Designing a minibinder against the arginine decarboxylase AaxB

A glutamate sits on a helix right beside an open strand edge of AaxB, a bacterial pyruvoyl-dependent arginine decarboxylase. That acidic side chain and its neighboring strand marked the site for an 87-residue minibinder. Nothing here was measured in a binding experiment: every structure and every effect is a prediction.

Target sequence: MVIKTPTRFFLASGSAEGFSLLNAFDGALLASGVGDTNLVKMSSILPPGCKEIVAPPVPMPQGALVPVAYASLWSDVSGEVLSAAVAIGIPKDENRAGLIMEYAARTEEGIVVGQVKKMVEKGMEIRNRAIKEILSISTSHKVGTIGAVFAGVVLWE

Starting binder: MLTLVVERRGNRLTATLEYEGDENPATVERESEDPDPELLLALYLQTITVTAKLKRGELTVTVDRDGEEREYVGDDDDIATVEVEQN

A model of the two together, with the target as the first chain:
Amino acid sequence: MVIKTPTRFFLASGSAEGFSLLNAFDGALLASGVGDTNLVKMSSILPPGCKEIVAPPVPMPQGALVPVAYASLWSDVSGEVLSAAVAIGIPKDENRAGLIMEYAARTEEGIVVGQVKKMVEKGMEIRNRAIKEILSISTSHKVGTIGAVFAGVVLWE
Amino acid sequence: MLTLVVERRGNRLTATLEYEGDENPATVERESEDPDPELLLALYLQTITVTAKLKRGELTVTVDRDGEEREYVGDDDDIATVEVEQN
């Protein structure tokens, strides 16, 4: 299958407890609005001129292949704080691609957001691209029994 | 009870959604050279959409729930707190 270059994106995040680690991750995807789709993990590139939208019409087509750049993490250690974040560096030159970075860790949300923003800054610096803006989404969850977090940039047609 | 806190610090807008009991389903942040930045946040399962704008120094927050839209203006133009009941 050939995936067309997306022209739109939206941010999504979610967390959940679950019966198993995979159930918790599944629940996090459901909470974020993409749980009945098949995610195709993308690395780090936002197409030039890609426009932010509010989440797609509800519900998303079940079983659709959805390109997402995302961070996720799970744990079965009660009391552990899980955080996930993604960030987008949008270049001043709109003819250039933007950069998406992803980070998740067992720590406070602010630390994870700070790290992922720095990753964007470094990646744009390597590319010699001036940043117009940085956009991020993050979530955190303190594990009850088995928990997971998810944050993503969902690319859409 | 879902609480939305929208805050501005300089050219940075942050929107945090919090449930009672210290859960944080989403924090969205936009830092921009645009003097009138806009920030979008959606809670898909709760059918809530939030738009935050800084226009001429005034923070305006629009909350759409199930197609019904409400507008809020920041208390001192830097912080808006909105409580939304959960279904």

In the starting model, the binder's third strand paired backbone to backbone with the target strand around Ile134, Ser136 and Ser138. The binder's Asn24 and Thr27 hydrogen-bonded to that glutamate, the target's Glu109, while binder Glu29 and Arg30 formed salt bridges. The binder's fourth strand rested against target Val54 and Ala55. All substitutions below were made in the binder, each time on the running best, which was at first the starting design.

Variant 1. E29I left the ranking essentially unchanged. Glu29, on the binder's third strand, had formed a salt bridge with the target's Lys117. Isoleucine gave that up but kept the backbone hydrogen bond to target Ser136, and new contacts appeared from binder Asp22 to target Lys142 and from binder Glu23 to target Ser15. Either the salt bridge was worth little, as is common on exposed surfaces, or these gains offset it. The starting design remained the running best.

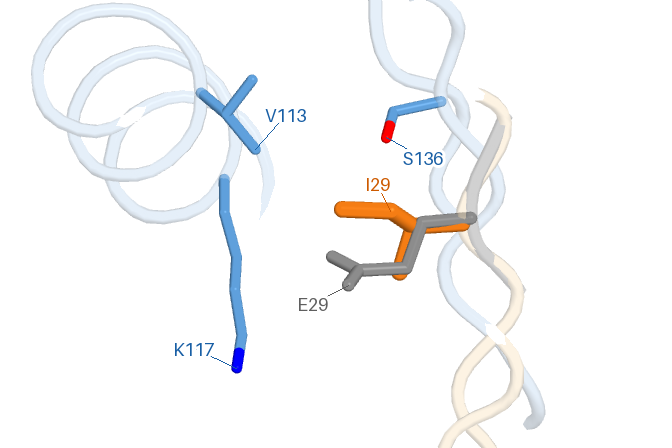
E29I near the target's Val113, Lys117 and Ser136, with the old side chain in gray, the new one in orange and target residues in blue. Dashes in these pictures mark polar contacts in a single prediction; a bond that most other predictions lack is treated as absent in the text.

Variant 2. With N24Y, S32E and E33D together, the design ranked far lower. Binder Asn24 had hydrogen-bonded to target Glu109 and Thr139. In the loop after the third strand, binder Ser32 had rested on target Glu133, and binder Glu33 had made a salt bridge with target Lys92. The variant could not be placed reliably on the target, so its contacts are unknown. A new glutamate next to Glu133 might have been repelled, but no single substitution can be blamed, and all were dropped.

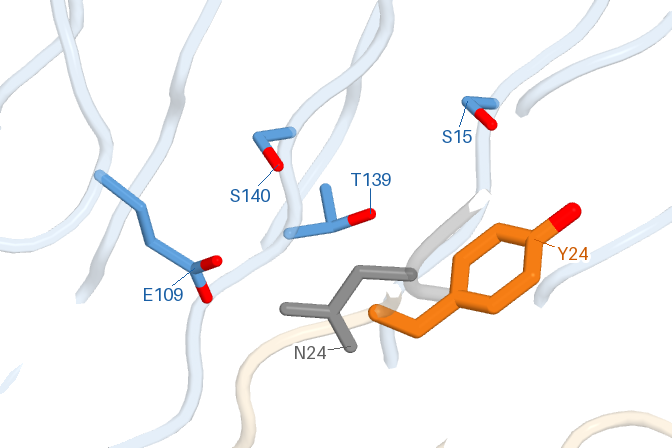
N24Y, with the variant laid onto the earlier design's pose, near the target's Ser15, Glu109, Thr139 and Ser140.

Variant 3. Predicted binding was much weaker after R30I, E33G and L45Y. On the third strand, binder Arg30 had bridged two target acids, Glu52 and Glu133, whereas isoleucine could only lie against Glu133 and Leu135. Glycine at binder position 33 lost the salt bridge to target Lys92, and the new Tyr45 on the fourth strand touched the target's Gly33. Hydrogen bonds from binder Asn24 and Pro25 also disappeared. Removing several charge pairs at once plausibly loosened the strand, and the set was discarded.

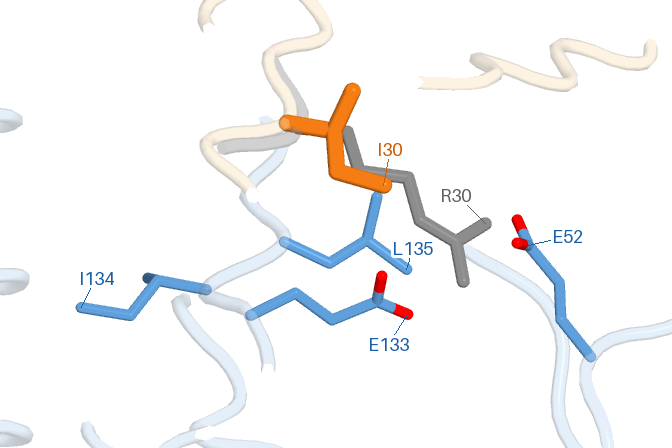
R30I with the target's Glu52, Glu133, Ile134 and Leu135.

Variant 4. The pair T27W and L45I ranked lower and was not kept. Binder Thr27, in the paired strand, had offered its hydroxyl to target Glu109. Tryptophan spread across target Glu109, Gly110 and Val113 but lost that hydrogen bond. At binder position 45, isoleucine only grazed target Ala31, just as leucine had. The larger change in contacts was thus at position 27, suggesting that extra surface was a poor trade for a polar partner to the carboxylate.

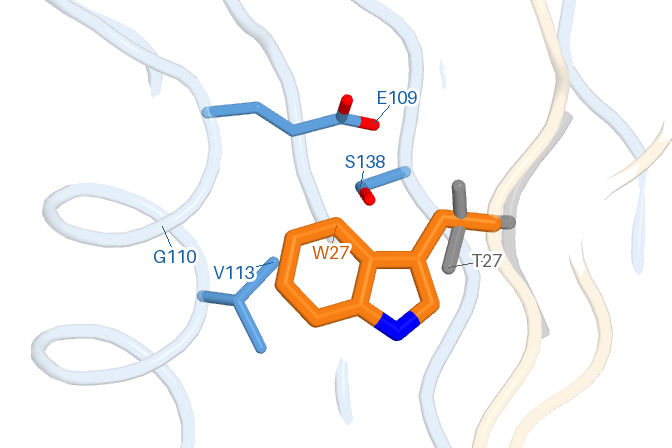
T27W with the target's Glu109, Gly110, Val113 and Ser138.

Variant 5. N24K with E31N made no appreciable difference to the ranking. At both of these third-strand positions the backbone bonds survived, from binder Lys24 to target Thr139 and from binder Asn31 to target Ile134. The lysine lost asparagine's hydrogen bond to target Glu109 and formed no salt bridge in its place, and binder Arg30 let go of target Glu52. Those two links appeared dispensable in this setting. The running best stayed as it was.

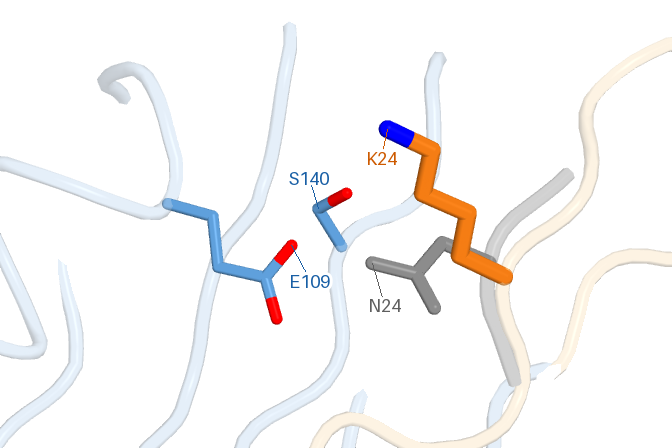
N24K with the target's Glu109 and Ser140.

Variant 6. Combining E29N and Y44Q was expected to reduce affinity. Binder Asn29 still reached target Lys117, through a neutral hydrogen bond instead of a salt bridge. On the fourth strand, binder Tyr44 had packed against target Ala55, while glutamine merely brushed Val54 and Ala55. Since variant 1 had tolerated losing the salt bridge, the looser fit at position 44 seems the likelier cause, though it was not tested alone. Neither substitution was retained.

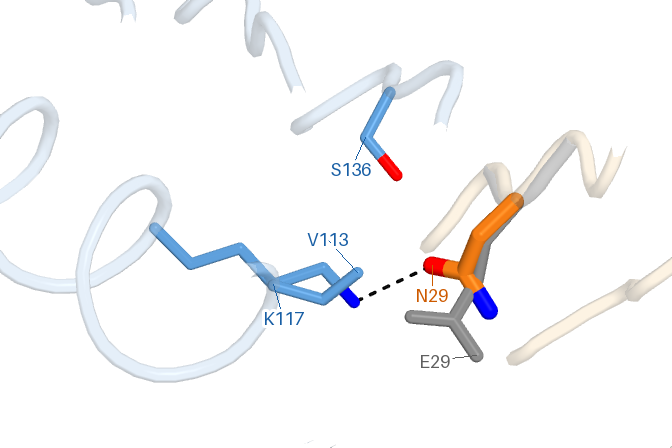
E29N with the target's Val113, Lys117 and Ser136.

Variant 7. V28Y, R30N and Y44F put the design far lower in the ranking. Binder Tyr28 lay on target Ile137, as valine had. Binder Asn30 replaced two salt bridges with a hydrogen bond to target Glu133, and binder Phe44 found no lasting contact. Binder Asn24 also traded its bonds to target Glu109 and Thr139 for one to Ser15. As in variant 3, a large drop accompanied the loss of Arg30, which hints that a positive charge suits this acidic patch, although other changes came with it both times. The set was dropped.

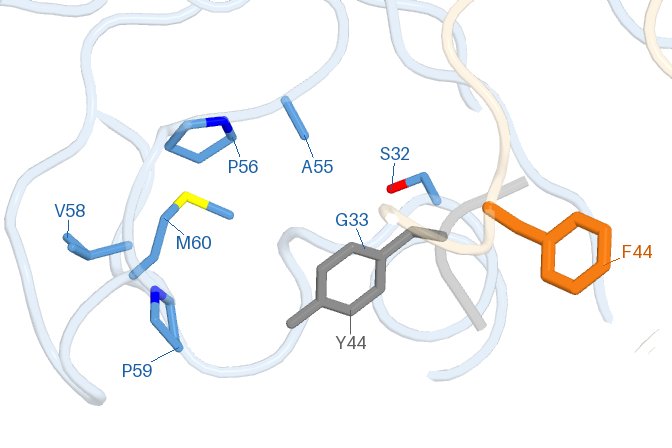
Y44F with the target's Ser32, Gly33, Ala55, Pro56, Val58, Pro59 and Met60.

Variant 8. L40W, Y44N and L45F, all on the fourth strand, gave stronger predicted binding. Binder Leu40 had hardly reached target Glu52, and the larger tryptophan packed against it. Binder Asn44 kept the contact with target Ala55 and added a hydrogen bond to the backbone of Val54, something a short amide is well suited to do. Binder Phe45 only skimmed target Ser13. The third strand gained contacts too, including a backbone hydrogen bond between binder Asn24 and target Ser140. The credit cannot be divided, and all three substitutions entered the new running best.

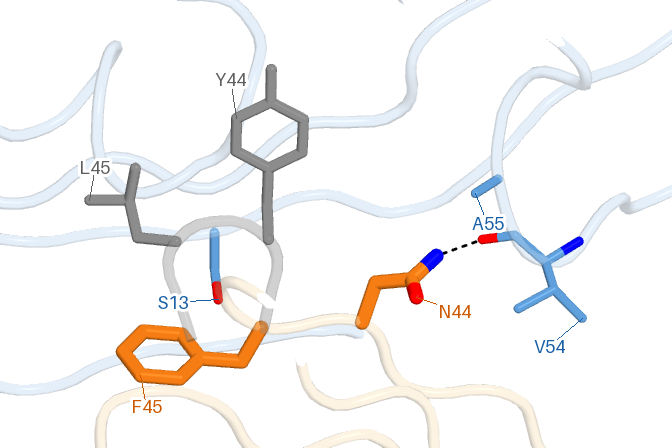
Y44N and L45F, with the old binder laid onto the new pose, near the target's Ser13, Val54 and Ala55.

Variant 9. On its own, D22L ranked lower. Binder Asp22, early in the third strand, had lightly touched target Ser140. Leucine made no consistent contact, and the nearby bond between binder Asn24 and Ser140 was lost. In this pose the hydrophobic side chain apparently had nothing to settle against, and the substitution was set aside.

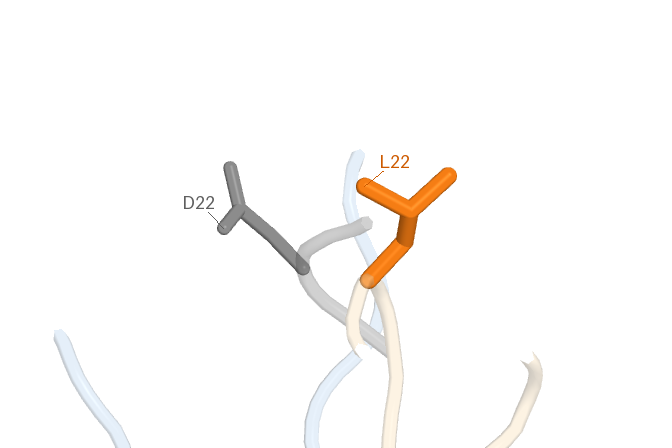
D22L, with the old binder laid onto the new pose and no target residue close enough to be drawn.

Variant 10. D22L together with P25S was expected to enhance affinity. Binder Pro25 had made backbone hydrogen bonds with target Ser13 and Thr139, but proline has no amide hydrogen to donate to a partner strand. Serine supplied one, paired with the backbone of target Ser140 and hydrogen-bonded to Glu109. Binder Asn24 moved from Glu109 to target Ser15, while Leu22 lightly touched target Glu17, His141 and Gly144. Because D22L alone had ranked lower, the gain points to P25S, at least alongside Leu22. Both were carried forward into the running best.

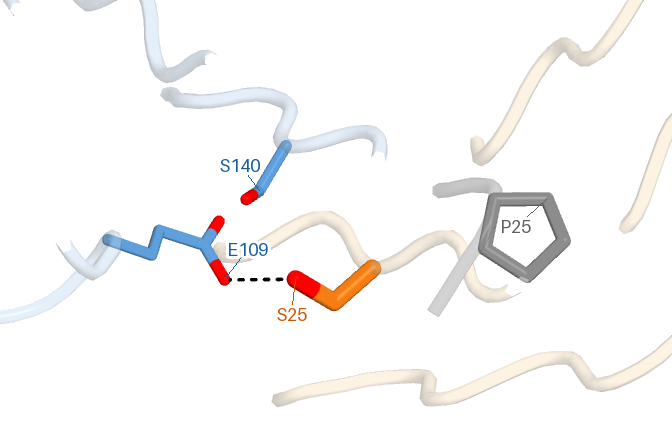
P25S, with the old binder laid onto the new pose, near the target's Glu109 and Ser140.

Variant 11. Predicted binding was weaker with T27S. Binder Thr27 had held target Glu109 through both side-chain and backbone hydrogen bonds, whereas serine kept only the strand pairing with target Ser138. Binder Val28 also slipped off target Ile137, and a new salt bridge from binder Arg12 to Glu109 did not compensate. A hydroxyl alone was evidently not enough. Threonine's branched shape favors strands and may have held that group in position, so Thr27 stayed.

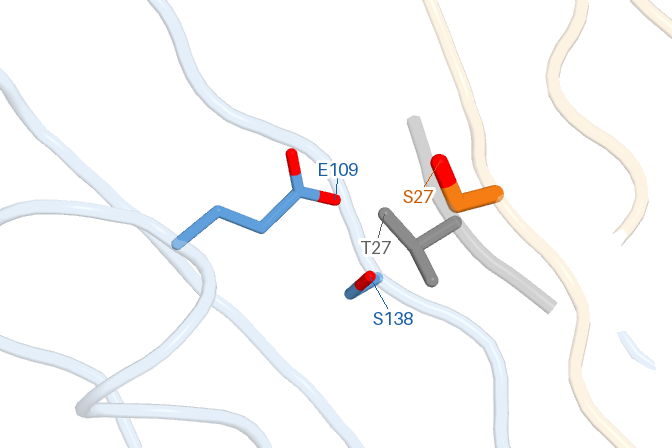
T27S with the target's Glu109 and Ser138.

Variant 12. E31R plus N44S ranked lower than the running best. By this stage binder Glu31 formed a salt bridge with target Lys117, despite lying near Glu121, and arginine kept only the backbone bond to Ile134. Binder Asn44 had shifted to hydrogen-bond with the backbones of target Ser13 and Ser15. Serine lost both links and bonded to target Ala31 instead. Either loss could explain the result, which new contacts between binder Trp40 and target Ile53 did not rescue. The pair was discarded.

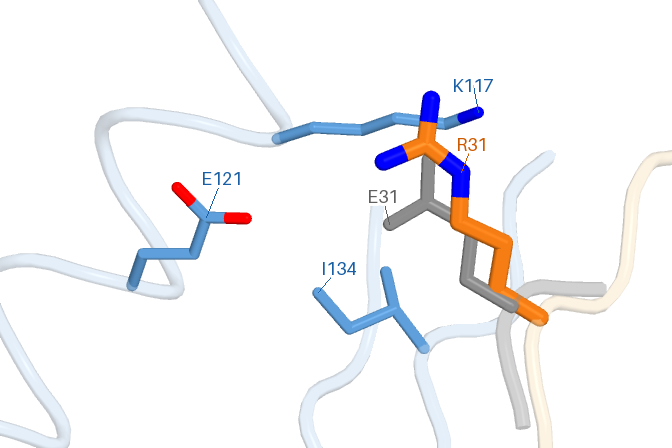
E31R with the target's Lys117, Glu121 and Ile134.

Variant 13. The single substitution V28L ranked higher. Binder Val28 had touched only Ile137 on the target strand, while the longer leucine covered both Leu135 and Ile137. Binder Asn24 also gained packing against target His141, though Ser25 lost a bond to target Thr139. Fuller burial of the two greasy target side chains is the natural explanation, and this variant became the running best.

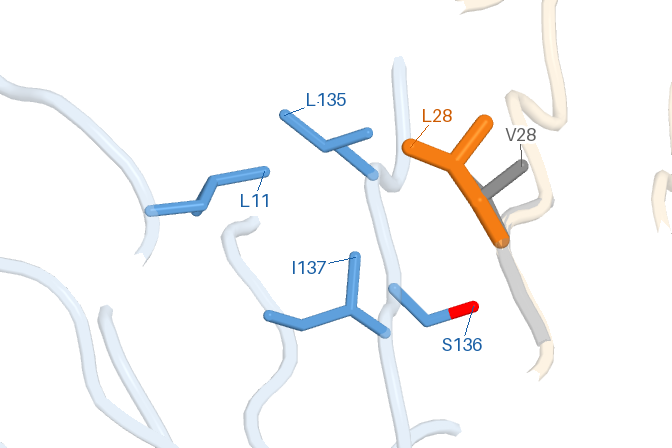
V28L with the target's Leu11, Leu135, Ser136 and Ile137.

Variant 14. E31I, N44P and F45Y were expected to reduce affinity sharply. Binder Ile31 leaned on target Lys117 without a salt bridge. Binder Pro44, unable to donate hydrogen bonds, lost the links to target Ser13 and Ser15 and touched Gly33 instead. Binder Phe45 had come to pack on target Ser15, Ala16 and His141, but tyrosine held none of these contacts. The pose shifted, and binder Glu23 parted from target Lys142. Disruption of the fourth strand's foothold may have mattered most, though the effects cannot be separated. None was kept.

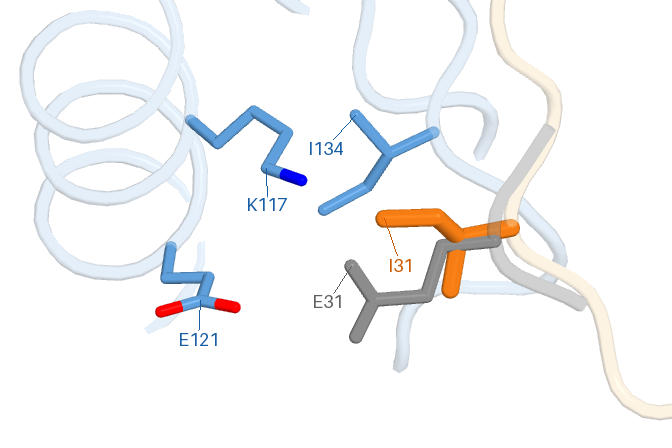
E31I with the target's Lys117, Glu121 and Ile134.

Variant 15. After T3V and G74S, predicted binding was about the same. Binder position 3 lies on the first strand and position 74 in a loop, and neither made sustained contact with the target before or after. The running best was unchanged.

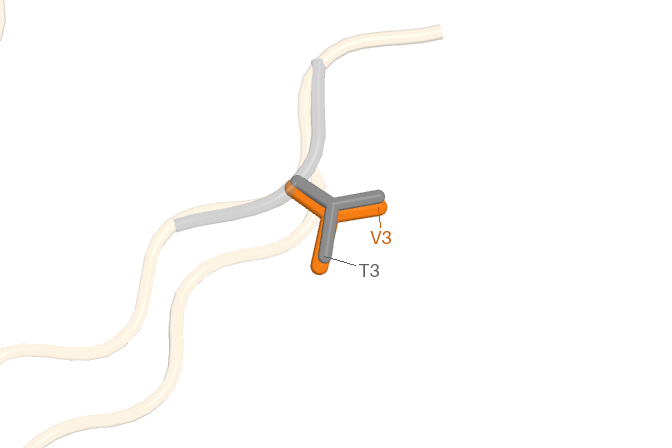
T3V, with no target residue close enough to be drawn.

The best design overall was variant 13, carrying D22L, P25S, V28L, L40W, Y44N and L45F. It ranked far higher than the starting design, and its interface was predicted with confidence.

Final binder: MLTLVVERRGNRLTATLEYEGLENSATLERESEDPDPELWLALNFQTITVTAKLKRGELTVTVDRDGEEREYVGDDDDIATVEVEQN

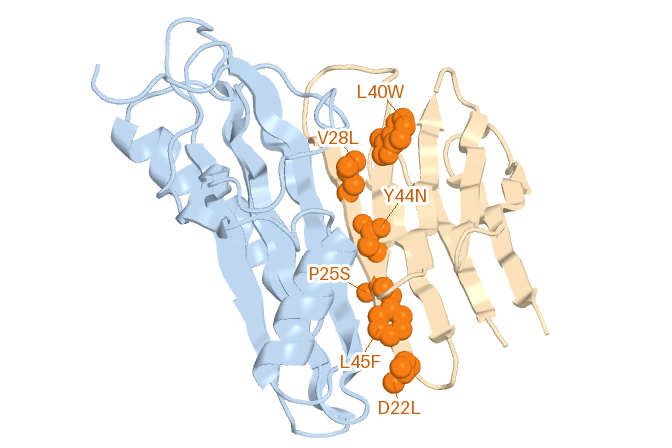
The whole final complex, with the target in pale blue, the binder in pale orange and side chains that differ from the start as orange spheres.

For this target, the predictions favor a binder strand paired along the edge from Ile134 to Lys142. The best-supported binder side chains are serine at position 25 and threonine at 27, both hydrogen-bonding to target Glu109, and leucine at 28, covering target Leu135 and Ile137. Arginine at binder position 30 appears to suit target Glu52 and Glu133, while the acid facing target Lys117 from position 29 seems replaceable. On the fourth strand, the models favor, as a group, tryptophan at 40 against target Val54, asparagine at 44 bonding to the backbone at target Ser13 and Ser15, and phenylalanine at 45 against target Ala16 and His141. They argue against proline where the backbone must donate a hydrogen bond, against shrinking or enlarging binder Thr27, and against stripping the positive charge from position 30.